The target was the bacterial UPF0102 protein GCM10007966_14210.

Target sequence: MSQQIGFAAEEEAKEHLISQGLKLIETNYRSKLGEIDLIMRDKDYLVFIEVRARASKAYGGALASVNYQKQQKLIKTALFYLMQKKIHHNLPIRFDVVSLEGKPYQINWIKNAFGVGL

Starting binder: NELEKMTNDELGDVINDKWKYVMEWSADNIPGDEEQEGESPDIKKIRRLEKRAIRLIRYLLEEEKKLSEKEKKKIMIKIIELLREIIKIIKKLQ

Modelled complex:
């Protein structure tokens, strides 16, 4: 994701999720293993969020799809984050996708986009 | 077994140290998350052991509240044994 385009989309996703009651923990976490766009708290869930921006709504069917390799990389990075931060709160974790499509951006928030299976 | 004599906090510290080492080494030395054609048996074994460790770490973190201290300890010891096995292979490759 381009840093300039990704920053605007991430900011809009962040503000939308905050308006929905989520609490921000961290943005743009980076490690040797990978990156996480947004880390937030949704009630009892610790939520790792991938933000995607697309100029065209014509590809809406691909909104929920994050390929398997990207999913595994995000899972590894999230586990690394939890261990490095020594977060041992027994919070269930969740992976969400926020797609921003078109102009003006239509926001599509997909909760639990990477099911629970390993 | 020396691991059984350790507290859960001590076991957690061991996991953190070994997990960091393994994951950072793998990021530098193992391309992608899927087996690739022509990979050595050692690399394939590391991939399999890493997947098992990831499943147990995820389970431990997600279900810790539901697990007794004894159950947590058993899982933590299994994680450490997997990480030790991976590290043994890593050292063989160096």

All structures and outcomes here came from computational predictions of the interface, and none was measured.

## Design 1: Position 20

With K to I at position 20, predicted binding was better than that of the starting binder. In the binder's first helix, K20 had rested against target F80, whereas I20 reached both F80 and Q84. A branched hydrocarbon probably suited that aromatic surface better than a charged side chain. Binder W19, E24 and A27 also gained contacts, while D33 and L61 lost some. This design became the template, the basis for further mutations.

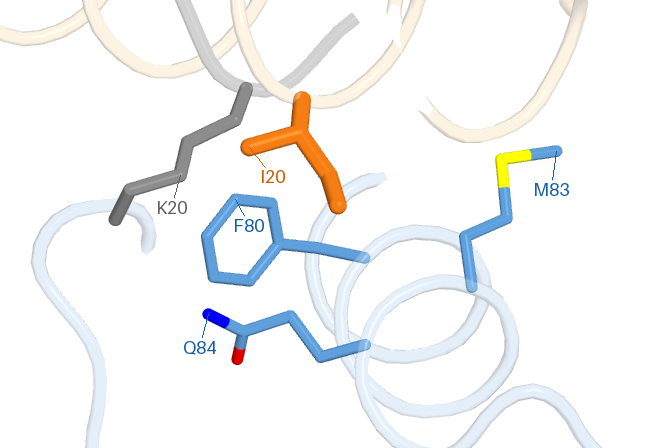
K to I at position 20, with the old side chain in gray, the new one in orange, and target F80, M83 and Q84 in blue. Only one of the repeated predictions is pictured each time, with dashes for its possible hydrogen bonds; a bond that most other predictions lack is treated as absent in the text.

## Design 2: Position 24

Against the template, E to K at position 24 was predicted to be far worse. Binder E24, in the first helix, had lain against target F80, but the mutant could not be placed reliably on the target. Reversing the charge near target K32 may have caused repulsion, although there were no dependable contacts to confirm this. The template kept E24.

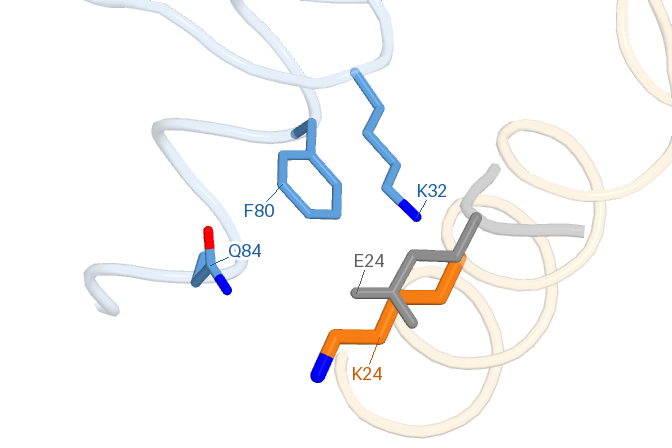
E to K at position 24, with target K32, F80 and Q84.

## Design 3: Position 16

Changing N to F at position 16 gave a weaker predicted binder. On the first helix, N16 had touched target M83, and the phenyl ring kept that contact while extending to target K86. However, binder I20 lost target Q84, and binder M23 lost target F80. The larger residue may have disturbed packing further along the helix, and it was not retained.

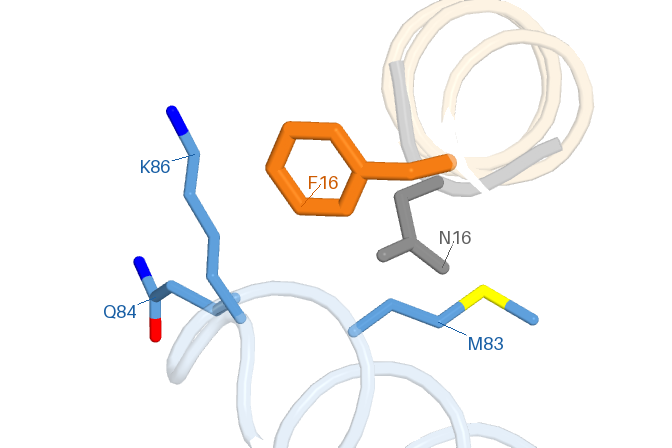
N to F at position 16, beside target M83, Q84 and K86.

## Design 4: Position 33

D to P at position 33 was a likely setback for predicted binding. D33, in the loop after the binder's first helix, had formed a salt bridge with target K76. Proline, which has no charge and restricts the backbone, sat against target Q69 instead. Binder E50 took up a salt bridge with K76, but this apparently did not compensate. The template was unchanged.

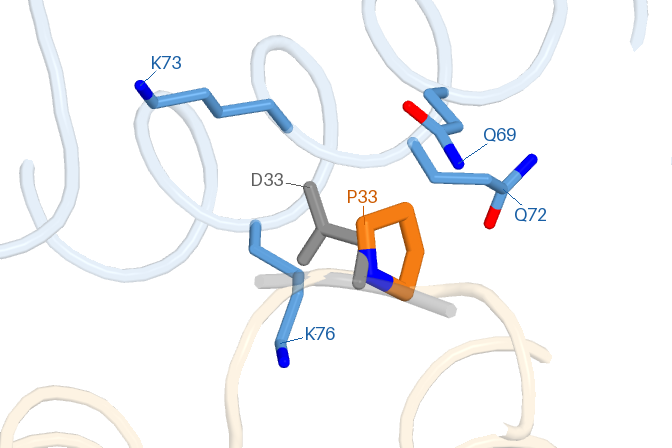
D to P at position 33, with target Q69, Q72, K73 and K76.

## Design 5: Position 23

Introducing M to W at position 23 was expected to make binding far weaker. Binder M23 had reached from the first helix to target L33 and F80. With tryptophan, no trustworthy arrangement of the complex emerged. A space that accepted a slender, flexible methionine probably could not hold a rigid double ring. The mutation was dropped.

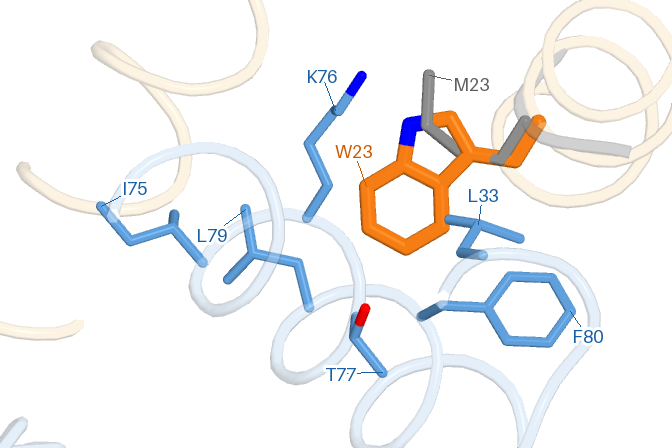
M to W at position 23, with the variant laid onto the template's pose near target L33, K76, L79 and F80.

## Design 6: Position 23 again

After M to I at position 23, modelled binding was worse than the template's. I23 still touched target L33 but exchanged target F80 for K76, and the binder shifted. Binder W19 moved from target L79 to K76 and F80, while binder I20 and E24 lost target Q84 and F80, respectively. Together with the tryptophan result, this suggested that the site needed methionine's unbranched shape as well as its hydrophobicity. M23 stayed.

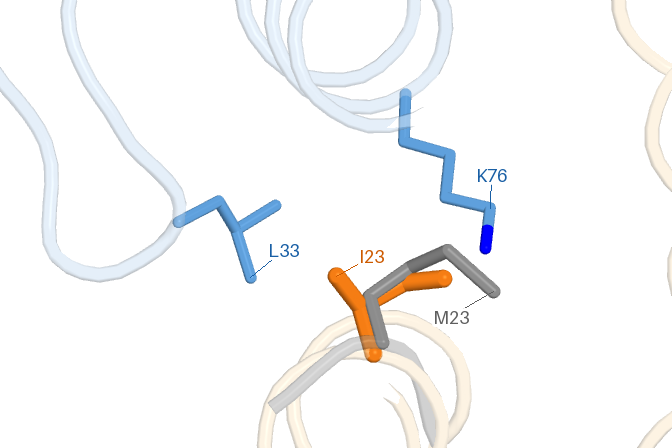
M to I at position 23, with the old binder laid onto the new pose beside target L33 and K76.

## Design 7: Position 19

Compared with the template, W to Y at position 19 was computed to be far better. W19, in the first helix, had contacted target L79 and M83. Tyrosine kept both, added target F80 and formed a hydrogen bond to the backbone of target K76. Elsewhere, binder D33 gained a salt bridge with target K73, and binder I54 lost contact with K76. The smaller ring, the hydrogen bond or both could have explained the gain. This design became the template.

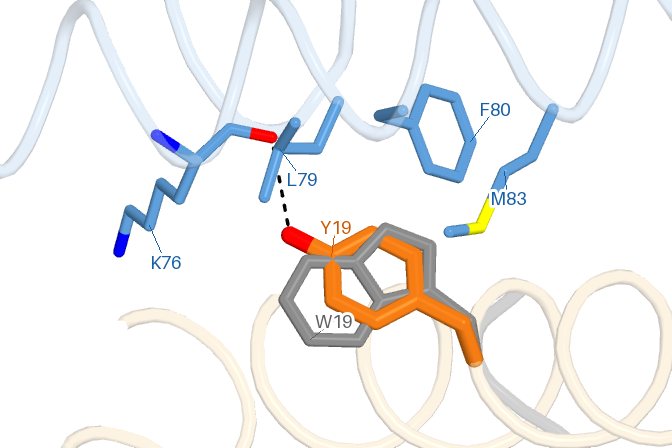
W to Y at position 19, among target K76, L79, F80 and M83.

## Design 8: Position 64

Changing E to W at position 64 left predicted binding much like the template's. In the binder's second helix, E64 had made a hydrogen bond to the backbone of target N90. Tryptophan bonded to the backbone of neighboring H89 instead and leaned against that residue. This looked like an even exchange along the same target loop, and the template kept E64.

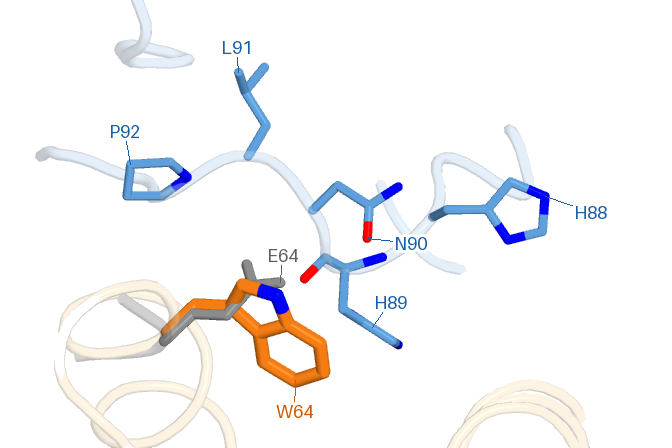
E to W at position 64, with target H88, H89, N90, L91 and P92.

## Design 9: Position 58

R to Y at position 58 was predicted to be roughly neutral. R58, in the second helix, had touched target I75 and hydrogen-bonded to the backbone of target G115. Tyrosine instead lay against target I93, F95, G115 and V116. Binder E24, D28 and R55 gained contacts, but binder L61 and E62 both lost target I93. The ring's hydrophobic packing may only have repaid what was lost. The template stayed as it was.

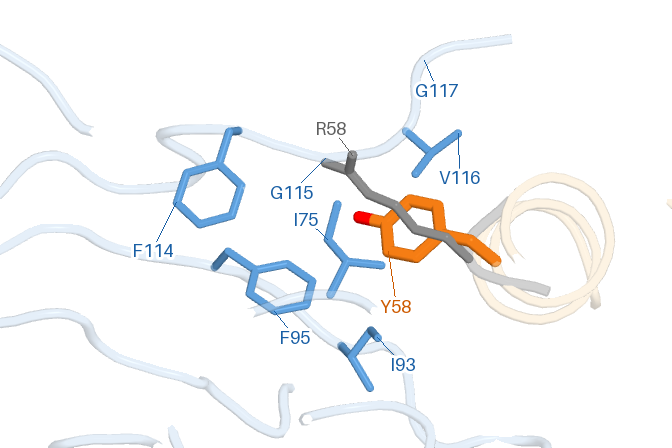
R to Y at position 58, with target residues including I75, I93, F95, G115 and V116.

## Design 10: Positions 58 and 62

Combining R to Y at position 58 with E to N at position 62 was expected to tighten binding. Y58 made the same contacts as it had alone. One turn along the second helix, E62 had rested against target I93, whereas N62 touched target P92 and hydrogen-bonded to the I93 backbone. Binder I54 also gained target K76 and L79, although binder D33 lost its salt bridge with target K73.

Since Y58 alone had been neutral, N62 made the difference in this setting, plausibly because its short amide suited the backbone of the target strand. Whether it would help without Y58 was not tested. Both mutations entered the template.

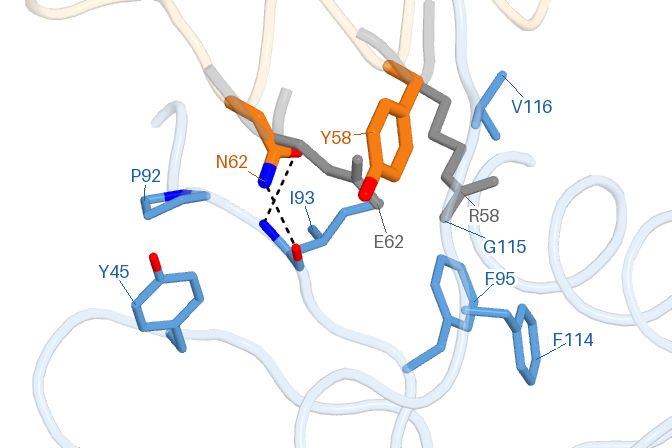
R to Y at position 58 and E to N at position 62, near target P92, I93, F95, G115 and V116.

## Design 11: Position 28

With D to Q at position 28, predicted binding was on par with the template's. D28, in the first helix, had formed a salt bridge with target K32, which the neutral glutamine only grazed. That charge pair apparently contributed little, as is common when water competes for both partners. The template kept D28.

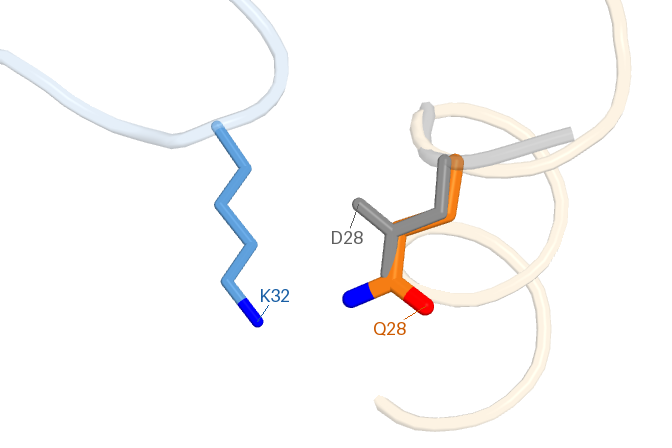
D to Q at position 28, beside target K32.

## Design 12: Positions 23 and 55

Relative to the template, M to V at position 23 with R to Y at position 55 was predicted to be far worse. Binder M23 had contacted target L33 and F80. Binder R55, in the second helix, had touched target V116 and G117 and hydrogen-bonded to the G117 backbone. The double mutant had no reliable binding position. Short, branched valine was a reasonable suspect given the other results at position 23, but neither mutation was isolated. Both were discarded.

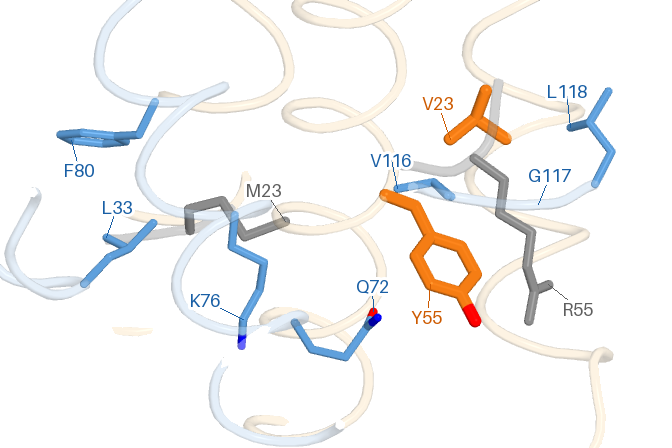
M to V at position 23 and R to Y at position 55, laid onto the template's pose near target L33, F80, V116 and G117.

## Design 13: Positions 19 and 70

Changing Y to F at position 19 and K to D at position 70 gave a design modelled to bind much like the template. F19 kept target L79 and M83 but lost F80 and the hydrogen bond to K76. Position 70, in the binder's third helix, had no consistent contact with the target before or after. The tyrosine hydroxyl therefore seemed dispensable, and the earlier gain more likely came from removing tryptophan's bulk. Neither mutation was kept.

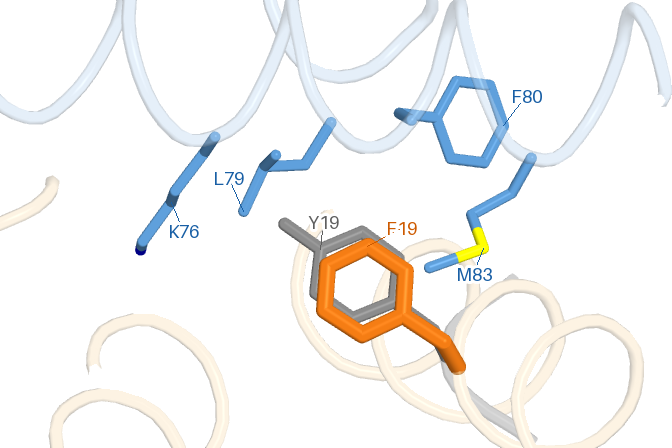
Y to F at position 19, with target K76, L79, F80 and M83.

## Design 14: Position 56

L to F at position 56 was likely a wash for predicted binding. L56, in the second helix, had only brushed target L118, and phenylalanine found no lasting contact. Extra hydrophobic surface presumably offered little at the margin of the interface, and the template retained L56.

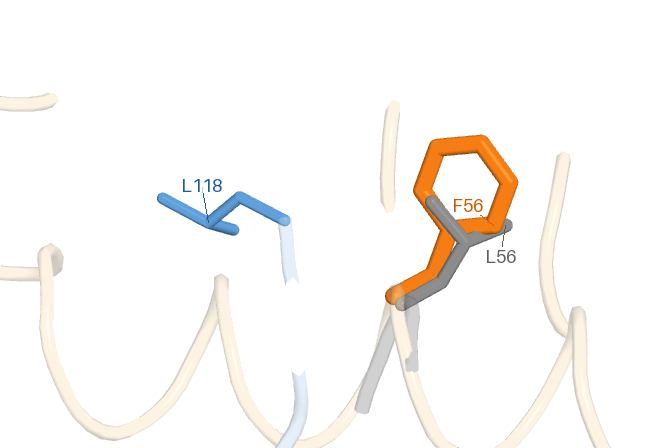
L to F at position 56, with target L118.

## Design 15: Positions 19 and 34

Introducing Y to M at position 19 and E to L at position 34 was expected to make little difference to binding. Of tyrosine's target contacts, M19 kept only M83. In the binder's loop, E34 had touched target Q69, and leucine added target Y68. Binder A27 and E50 gained interactions, while I20 and Y58 lost some. Gains in the loop may have offset losses at position 19, or both mutations may have been neutral. The template was unchanged.

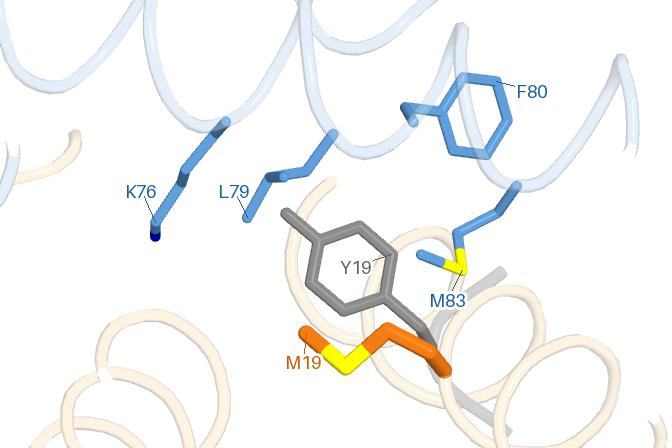
Y to M at position 19, with target K76, L79, F80 and M83.

## Design 16: Position 55

After R to E at position 55, computed binding was about equal to the template's. Glutamate kept this second-helix position against target V116 but lost arginine's packing and backbone hydrogen bond with target G117. Neither those contacts nor the positive charge seemed essential. This tolerance fitted the suspicion about valine in design 12, although it did not show that position 55 could accept a tyrosine. R55 stayed.

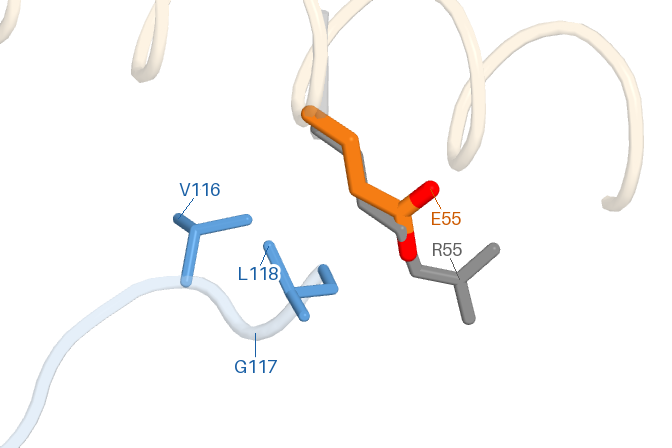
R to E at position 55, with target V116, G117 and L118.

## The best design and what the target favored

Design 10 was the best overall, with far better predicted binding than the start. It carried W to Y at position 19, K to I at position 20, R to Y at position 58 and E to N at position 62.

Final binder: NELEKMTNDELGDVINDKYIYVMEWSADNIPGDEEQEGESPDIKKIRRLEKRAIRLIYYLLNEEKKLSEKEKKKIMIKIIELLREIIKIIKKLQ

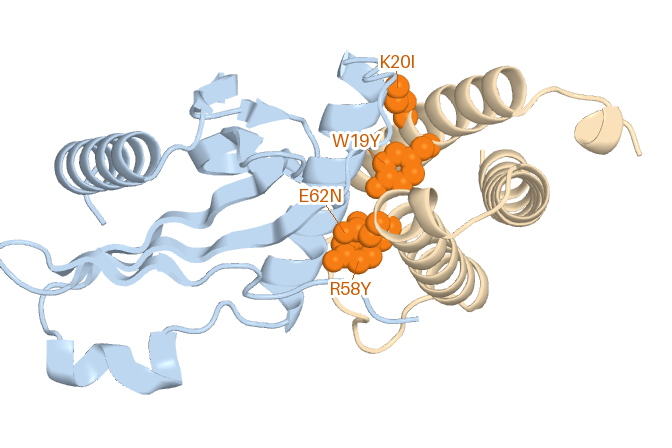
The final complex, with the target in pale blue, the binder in pale orange and side chains that differ from the start as orange spheres.

The predictions favored a closely fitted hydrophobic face on the binder's first helix, set against target L33, L79, F80 and M83. That meant isoleucine rather than lysine at position 20, flexible methionine at 23, and something smaller than tryptophan at 19. Tyrosine served there, and designs with phenylalanine or methionine matched it, each alongside another mutation.

On the second helix, they favored an aromatic ring at position 58, against target I93, F95 and V116, paired with a short amide at 62 that reached the I93 backbone. Acidic residues were preferred to the alternatives tried at binder positions 24 and 33, near target K32 and K76. Binder positions 28, 55, 56 and 64 tolerated the single mutations tested, without benefit.

The changes to avoid, by these predictions, were bulky or branched residues at 23, lysine at 24, proline at 33, phenylalanine at 16 and a return to tryptophan at 19. Side-chain shape appeared to matter more than added hydrophobic bulk.